User: The target is an AMP-binding enzyme C-terminal domain-containing protein from unclassified Candidatus Hydrogenedentes.

Target sequence: MFKTGGENVFPCEIETVLEAHPAVLYSAVIAAPDNIYDEVAHAHVMVVPGAKVTVEELEAWCREHLASFRVPRILRIHPSLPLLASGKVDKLRLREMTEET

Starting antibody Fv, with heavy (HC) and light (LC) chains each numbered sequentially: VH: DVQLQESGPSLVKPSQTLSLTCSVTGDSISMGLISWIRKFPGNRLEYMGYVKSNGITAYNPSLKSRISITRDTSKNQYYLDLNSVTTEDTATYYCANVDFAYWGQGTLVTVSA VL: DIVLTQSPATLSVTPGNSVSLSCRASQSIGSYLHWYQQKSHESPRLLIKAATELESGIPSRFSGSGSGTDFTLSINSVETEDFGMYFCQQYYDFPLTFGGGTKLEIK

Modelled complex:
């Protein structure tokens, strides 16, 4: 849980919405610094093999299913995501990968 | 380790439903989804479809409405039903994980009168 | 559907020699291609993912190259356990499709 402009944001709520999209296989939402809103959601997505979906389509999907303060500020599609032994996305490793850029 | 294993009848009569089970065992599975693939006599492989861990499916249009892929999360089992089979459905059937690193051993299903 | 055409259909080789197997796609698929080996009475074994990435546990004599429409699987110094069928598979577009295979056999 983190706060965006004073509102509570739970990454799992956003991840559930993303993963309900037919093209989405895995997702991970991490908090990122923002000068205005304190922290904002960054979404990282892996798509199912053979799926065609754009970042814009997934952003529109989020706007249809989430309150505006929960909509990811940035959404990126990755060829793969790092996973923990449990099968969940390794958010620590993912944060390290994205901060290197 | 992860293991997948197909099971079901080896002989099915034409017009019946072919029903197979993929049982998944082991820990640390990057499941995401389970795919069904078949190999015809003559070494032609056909991707049949998948089911995601949340139950969402996609099917090869070549199989139209004949195919159903389902799952039972409590048993870690995945199911293939292919309706109205003909002799052209004779094949070895496989299940595989999302990145195709793990495949079952395959099960030969013969469709014959 | 994206068609993958593998050539040759059969390739005879003396152990110790090197070979290259071709896979051609009916449209550009980027690097979204896997290579598999399948021996008699076994399931497919993933060799190369994403056109060029060697799968964990696969001998380094296997390599993949190409992108777009033309892909090659190379085997340096073929060993007796390498004989069998080789398939390419695209995951660029649904439905996923496989090539017709190349049979690698002893000369």
């Amino acid at each position: 849980m983190f706060k965006t402009g004073g509102e509570n944001v739970f990454p799992c709520e956003i991840e559930t919405v993303l993963e309900a999209h037919p093209a989405v296989l895995y997702s991970a939402v991490i908090a990122a610094p923002d000068n205005i809103y304190d922290e904002v959601a960054h979404a990282h997505v892996m798509v199912v093999p053979g799926a065609k979906v754009t970042v814009e389509e997934l952003e529109a999907w989020c706007r249809e299913h989430l309150a505006s303060f929960r909509v990811p500020r940035i959404l990126r599609i990755h060829p793969s995501l790092p996973l923990l032994a449990s099968g969940k996305v390794d958010k620590l490793r993912l944060r390290e990968m994205t901060e290197e850029t | 380790d992860v293991q997948l294993q197909e099971s079901g009848p080896s002989l099915v009569k034409p017009s019946q439903t072919l029903s197979l089970t993929c049982s998944v065992t082991g820990d640390s599975i990057s499941m995401g989804l389970i795919s069904w693939i078949r190999k015809f006599p003559g070494n032609r492989l056909e991707y049949m479809g998948y089911v995601k861990s949340n139950g969402i499916t996609a099917y090869n249009p070549s199989l139209k409405s004949r195919i159903s892929i389902t799952r039972d999360t409590s048993k870690n089992q995945y199911y293939l039903d292919l309706n109205s089979v003909t002799t052209e459905d004779t094949a070895t059937y496989y299940c595989a994980n999302v990145d195709f690193a793990y495949w079952g051993q395959g099960t030969l299903v013969t469709v014959s009168a | 559907d994206i068609v993958l055409t593998q050539s040759p259909a059969t390739l005879s080789v003396t152990p110790g020699n090197s070979v290259s197997l071709s896979c051609r796609a009916s449209q550009s698929i980027g690097s979204y291609l896997h290579w598999y080996q399948q021996k008699s009475h076994e399931s497919p074994r993933l060799l190369i993912k994403a056109a060029t990435e060697l799968e964990s546990g696969i001998p380094s004599r296997f390599s993949g190259s190409g992108s777009g429409t033309d892909f090659t699987l190379s085997i340096n110094s073929v060993e007796t356990e390498d004989f069998g069928m080789y398939f390419c598979q695209q995951y660029y577009d649904f439905p996923l499709t496989f090539g017709g295979g190349t049979k690698l056999e002893i000369k």

All structures and binding outcomes here are predictions, with no experimental measurements behind them.

What happens in the first round, with LC Y92D and LC F94L?

Model: The pair is a predicted gain and becomes the current lead. In CDR-L3, D92 keeps the backbone hydrogen bond to target K52 and replaces tyrosine's packing with a salt bridge. L94 keeps its backbone bond to target G50 and now nestles against G50 and A51, although LC L96 loses its packing with target P49. Either charge pairing or a closer fit could account for the gain.

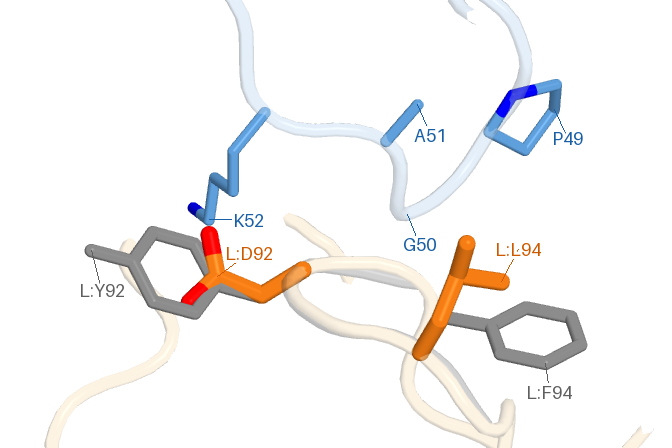
LC Y92D and F94L beside target P49, G50, A51 and K52, with old side chains gray, new ones orange and target residues blue. Dashes in these pictures mark polar contacts in a single prediction; the text follows the consensus of the predictions, so the two can differ.

User: What about HC G32H with LC L96Y?

Model: Binding is predicted to be much worse, so the lead stays. Both original residues only graze the target. H32, in CDR-H1, reaches target L25, Y26 and G87, bonding to the G87 backbone, while Y96 bonds to the backbone of target P49. However, LC Y91 and L94 both lose their backbone bonds to target G50, which may outweigh the additions.

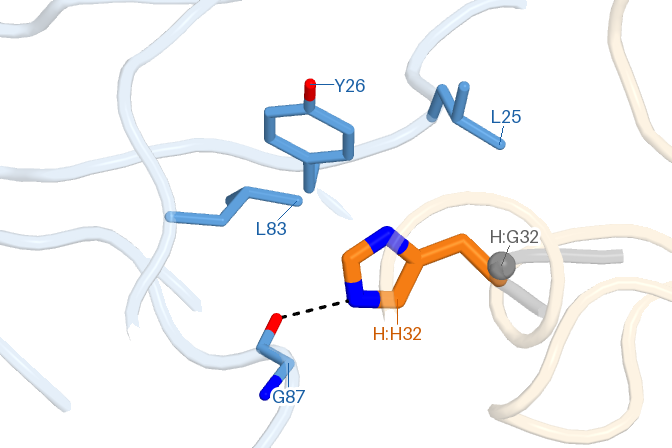
HC G32H with target L25, Y26, L83 and G87.

User: And HC T57S?

Model: This mutation is expected to help and is carried forward. Neither threonine nor serine at this CDR-H2 position makes a lasting contact with the target, so the contacts do not explain the gain.

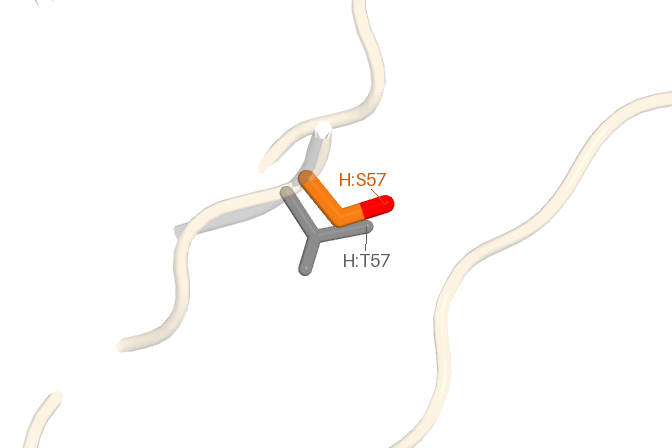
HC T57S, with no target residue close enough to draw.

User: How does HC G32Q fare?

Model: Predicted binding is essentially unchanged, and G32 stays. Glutamine fills space against target L25 and Y26 and hydrogen-bonds to the L25 backbone, while HC S28 gains a bond to the backbone of target S86. Extra contacts need not bring a net benefit.

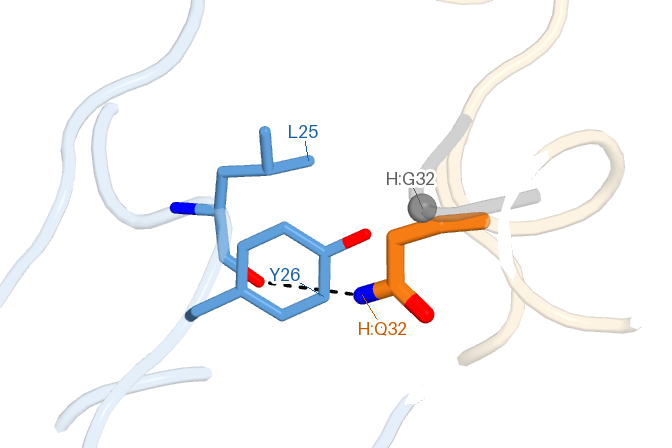
HC G32Q next to target L25 and Y26.

User: What do HC M31E and LC Y91N do together?

Model: They give a large predicted loss and are dropped. In the lead, M31 brushes target Y26, while Y91 rests against target P49 and shares a backbone bond with G50. The variant cannot be placed reliably on the target, so its contacts are unknown and neither mutation can be singled out.

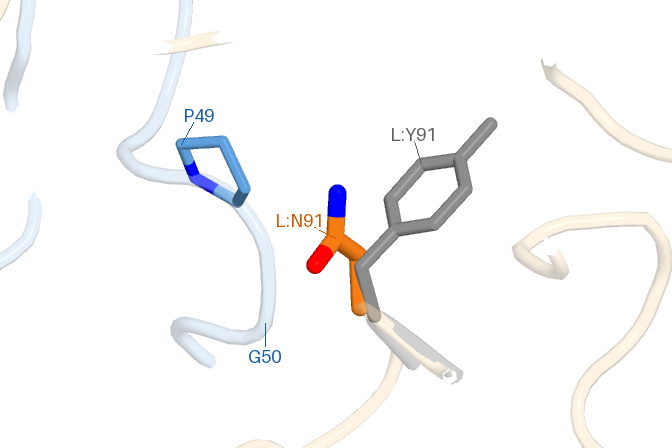
LC Y91N, laid onto the earlier design's pose, near target P49 and G50.

User: And LC D93S?

Model: It is about level by the score, so D93 remains. Aspartate lies against target K52, whereas the smaller serine only skims G50 and K52. That contact seems to contribute little in this design.

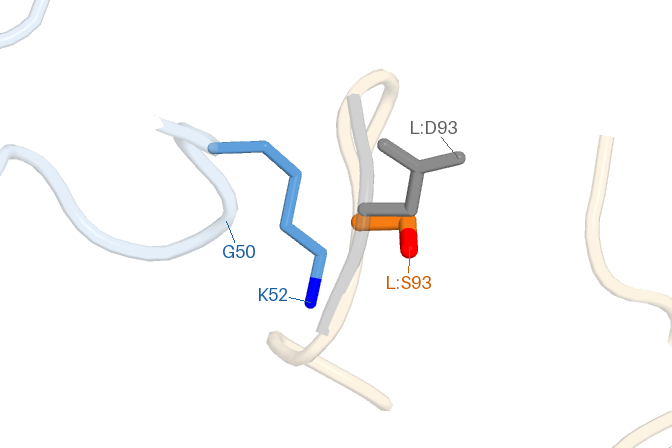
LC D93S beside target G50 and K52.

User: What if HC G32H and LC L96Y go into the lead that now carries HC S57?

Model: This time the pair is predicted to strengthen binding, and it becomes the current lead. Where glycine made little contact, H32 lies against target L25 and Y26 and bonds to the backbone of L25, instead of G87 as in round two. Y96 both bonds to and presses against target P49. HC S28 gains a bond to target S86, and HC K52 meets target P22.

LC L94 again loses its G50 bond, and HC V98 and LC Y91 lose their packing with P49, but Y91 now keeps its G50 bond. That retained bond may matter, though the contacts do not show how S57, the only sequence difference from round two, would change the fit.

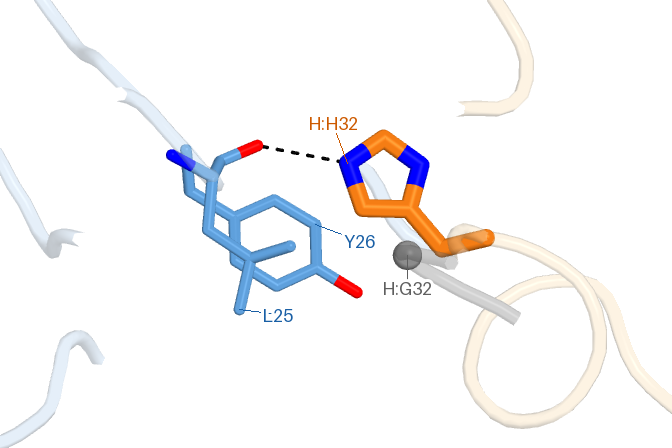
HC G32H against target L25 and Y26.

User: Next are HC N54K, HC I56W and LC Y96N.

Model: These are expected to hurt badly, and the lead is unchanged. In CDR-H2, N54 bonds to the backbone of target E19, but lysine finds no stable partner. I56 covers target A20 and P22, while the bulkier tryptophan retains only P22. N96 hardly reaches target P49. The binder also shifts, breaking the bonds from HC H32 to target L25 and HC Y50 to target P22. Any of the mutations could be responsible.

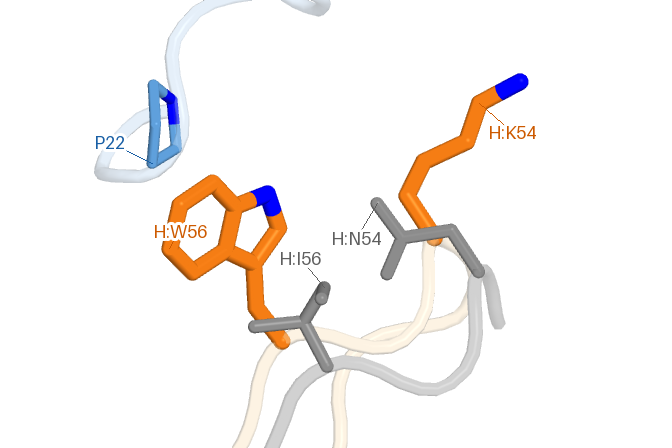
HC I56W and N54K near target P22, with the old binder laid onto the new pose.

User: How about HC S28N, LC Y91N and LC Y96I?

Model: The combination is far inferior by the score and is set aside. N28 loses serine's bond to target S86. N91 keeps the backbone bond to target G50 and touches P49, but I96, with no hydroxyl, loses the P49 bond and most of that contact. The binder moves, with HC H32 switching from target L25 to G87 and HC I29 leaving target L83. The damage appears to spread across both chains.

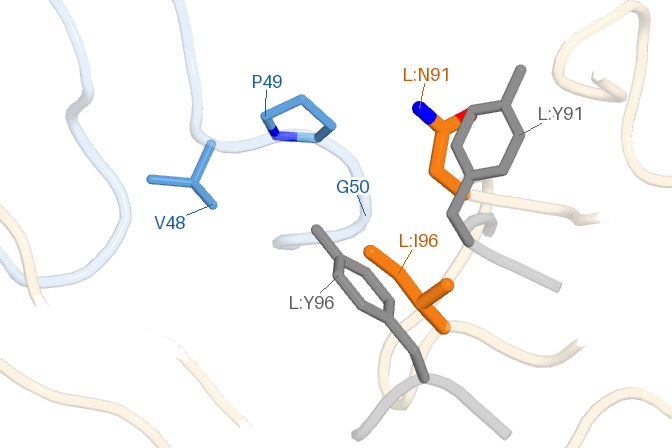
LC Y91N and Y96I by target V48, P49 and G50.

User: What does LC Y91R with LC Y96E give?

Model: A large predicted loss, so both tyrosines stay. R91 gives up the bond to target G50 and lies against M46, while E96 touches target P49 without bonding to it. The binder settles differently, gaining HC contacts at target S86 and K88 but losing the bonds made by HC S28 and H32. Charged side chains may be poorly suited to this largely nonpolar patch.

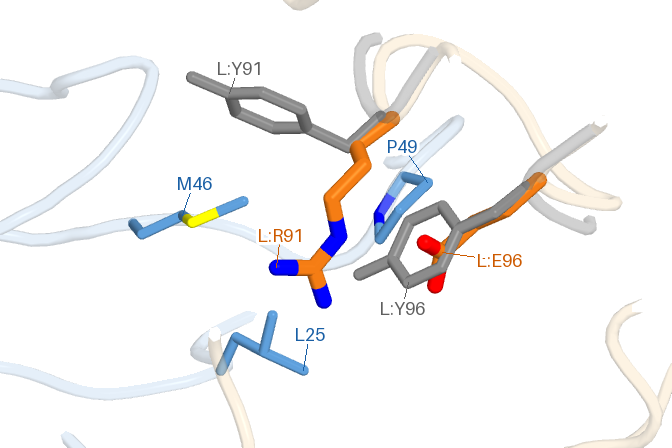
LC Y91R and Y96E with target L25, M46 and P49, the old binder laid onto the new pose.

User: And HC L33E with HC V98T?

Model: They are predicted to weaken binding sharply and are not kept. L33 spans target L25 and V48, but glutamate reaches only L25. In CDR-H3, T98 makes as little contact with L25 as valine does. HC H32 also lets go of L25, and HC S28 loses its bond to target S86. A carboxylate against hydrophobic residues is a plausible cause, though it is not tested alone.

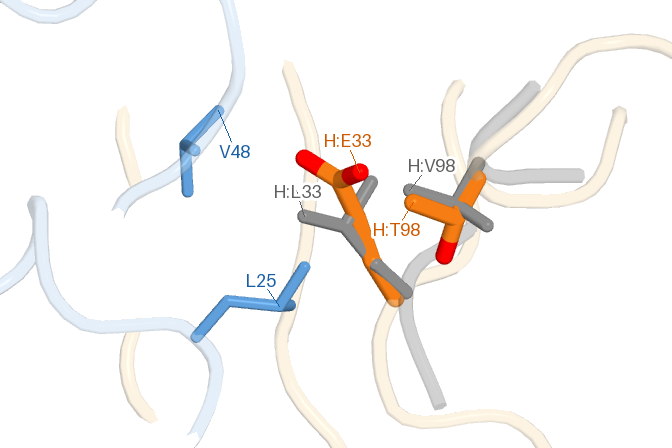
HC L33E and V98T beside target L25 and V48.

User: What happens with the reversion LC D92Y?

Model: There is no appreciable predicted change, and D92 stays. Tyrosine trades the salt bridge with target K52 for packing and keeps the backbone bond. The salt bridge therefore seems dispensable, which hints that F94L mattered more in round one, although the background has since changed.

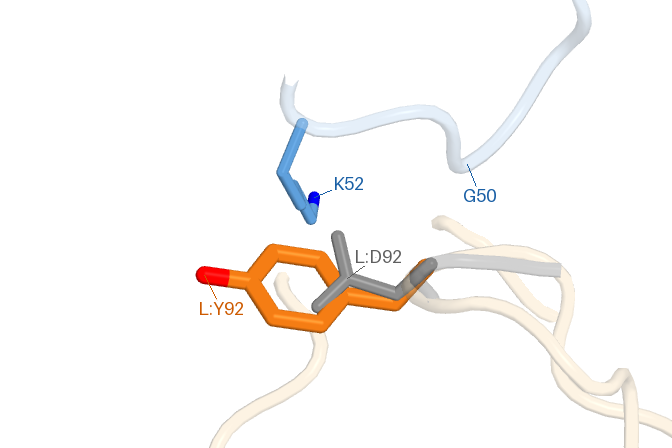
LC D92Y near target G50 and K52.

User: What about HC S28A, HC V98L and LC D92N?

Model: This variant is predicted to bind better and becomes the current lead. A28 replaces the hydrogen bond to target S86 with simple packing. The longer L98 fits against target L25 and P49, where valine only grazed L25. N92 keeps the backbone bond to target K52, LC D93 takes over the salt bridge, and LC L94 regains its bond to target G50. Better hydrophobic filling by L98 is a reasonable explanation, but the mutations share the credit.

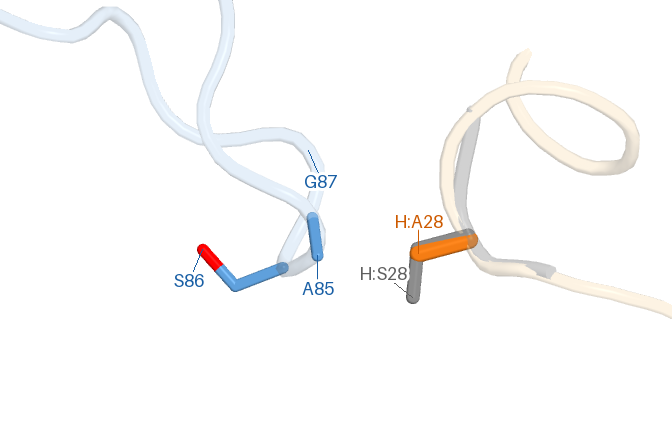
HC S28A beside target A85, S86 and G87.

User: How do HC N54L and LC Y91I do?

Model: They are expected to hurt substantially, so the lead holds. L54 touches target E19 and A20, but its side chain cannot make asparagine's bond to the E19 backbone. I91 keeps the bond to target G50 and adds contact with P49. Elsewhere, HC Y50 and I56 lose their hold on target P22, and HC H32 loses its bond to target L25. Either mutation could be the cause.

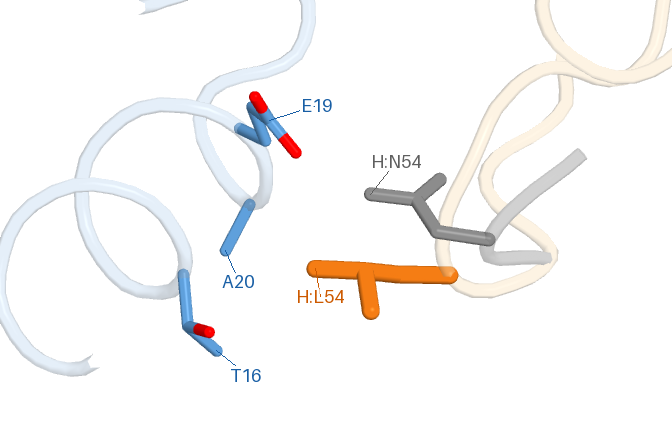
HC N54L with target T16, E19 and A20.

User: And LC Y91V alone?

Model: It is much inferior by the score and is dropped. Valine keeps the backbone bond to target G50, but LC L94 loses its own. Every variant replacing Y91, whether with asparagine, arginine, isoleucine or valine, is a large predicted loss, and this round isolates the position. The aromatic ring may support the shape of CDR-L3 in a way its direct contacts do not reveal.

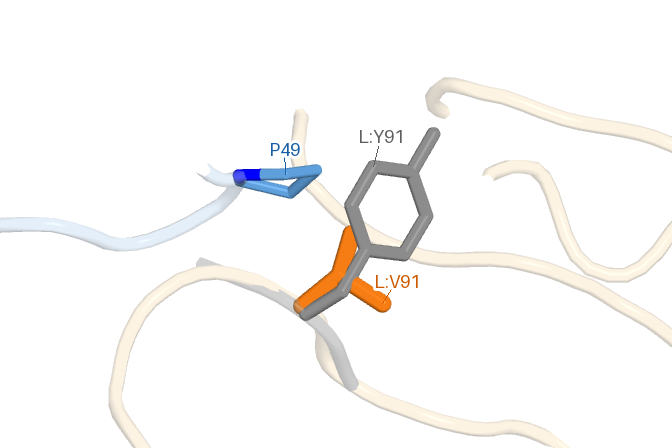
LC Y91V next to target P49.

User: Which design is best overall, and what does this target want from a binder?

Model: The round thirteen design is best, with a confidently modelled interface and far better predicted binding than the start. It carries HC S28A, G32H, T57S and V98L, plus LC Y92N, F94L and L96Y.

Final sequence: VH: DVQLQESGPSLVKPSQTLSLTCSVTGDAISMHLISWIRKFPGNRLEYMGYVKSNGISAYNPSLKSRISITRDTSKNQYYLDLNSVTTEDTATYYCANLDFAYWGQGTLVTVSA VL: DIVLTQSPATLSVTPGNSVSLSCRASQSIGSYLHWYQQKSHESPRLLIKAATELESGIPSRFSGSGSGTDFTLSINSVETEDFGMYFCQQYNDLPYTFGGGTKLEIK

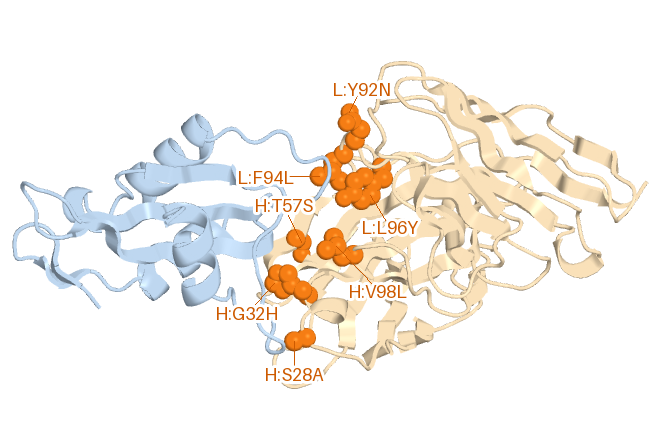
The final complex, with the target pale blue, the binder pale orange and side chains that differ from the start as orange spheres.

The predictions favor hydrophobic side chains over target L25, V48 and P49, supplied by HC L33 and L98, with HC I56 covering target A20 and P22. Around these, they favor hydrogen bonds to the target's backbone: HC K52 to E19, H21 and V24, HC N54 to E19, HC Y50 to P22 and HC H32 to L25.

Along the target's P49 to K52 loop, they favor tyrosine at LC 91, leucine at LC 94 and tyrosine at LC 96. The HC H32 and LC Y96 pair is a predicted gain only with HC S57 present. LC 92 and 93, which face target K52, appear more tolerant.

The clearest thing to avoid is replacing LC Y91. On the weaker evidence of combined mutations, the predictions also disfavor charge at HC 33 or LC 96, extra bulk at HC 56, and losing the hydrogen bonds of HC N54 or LC Y96.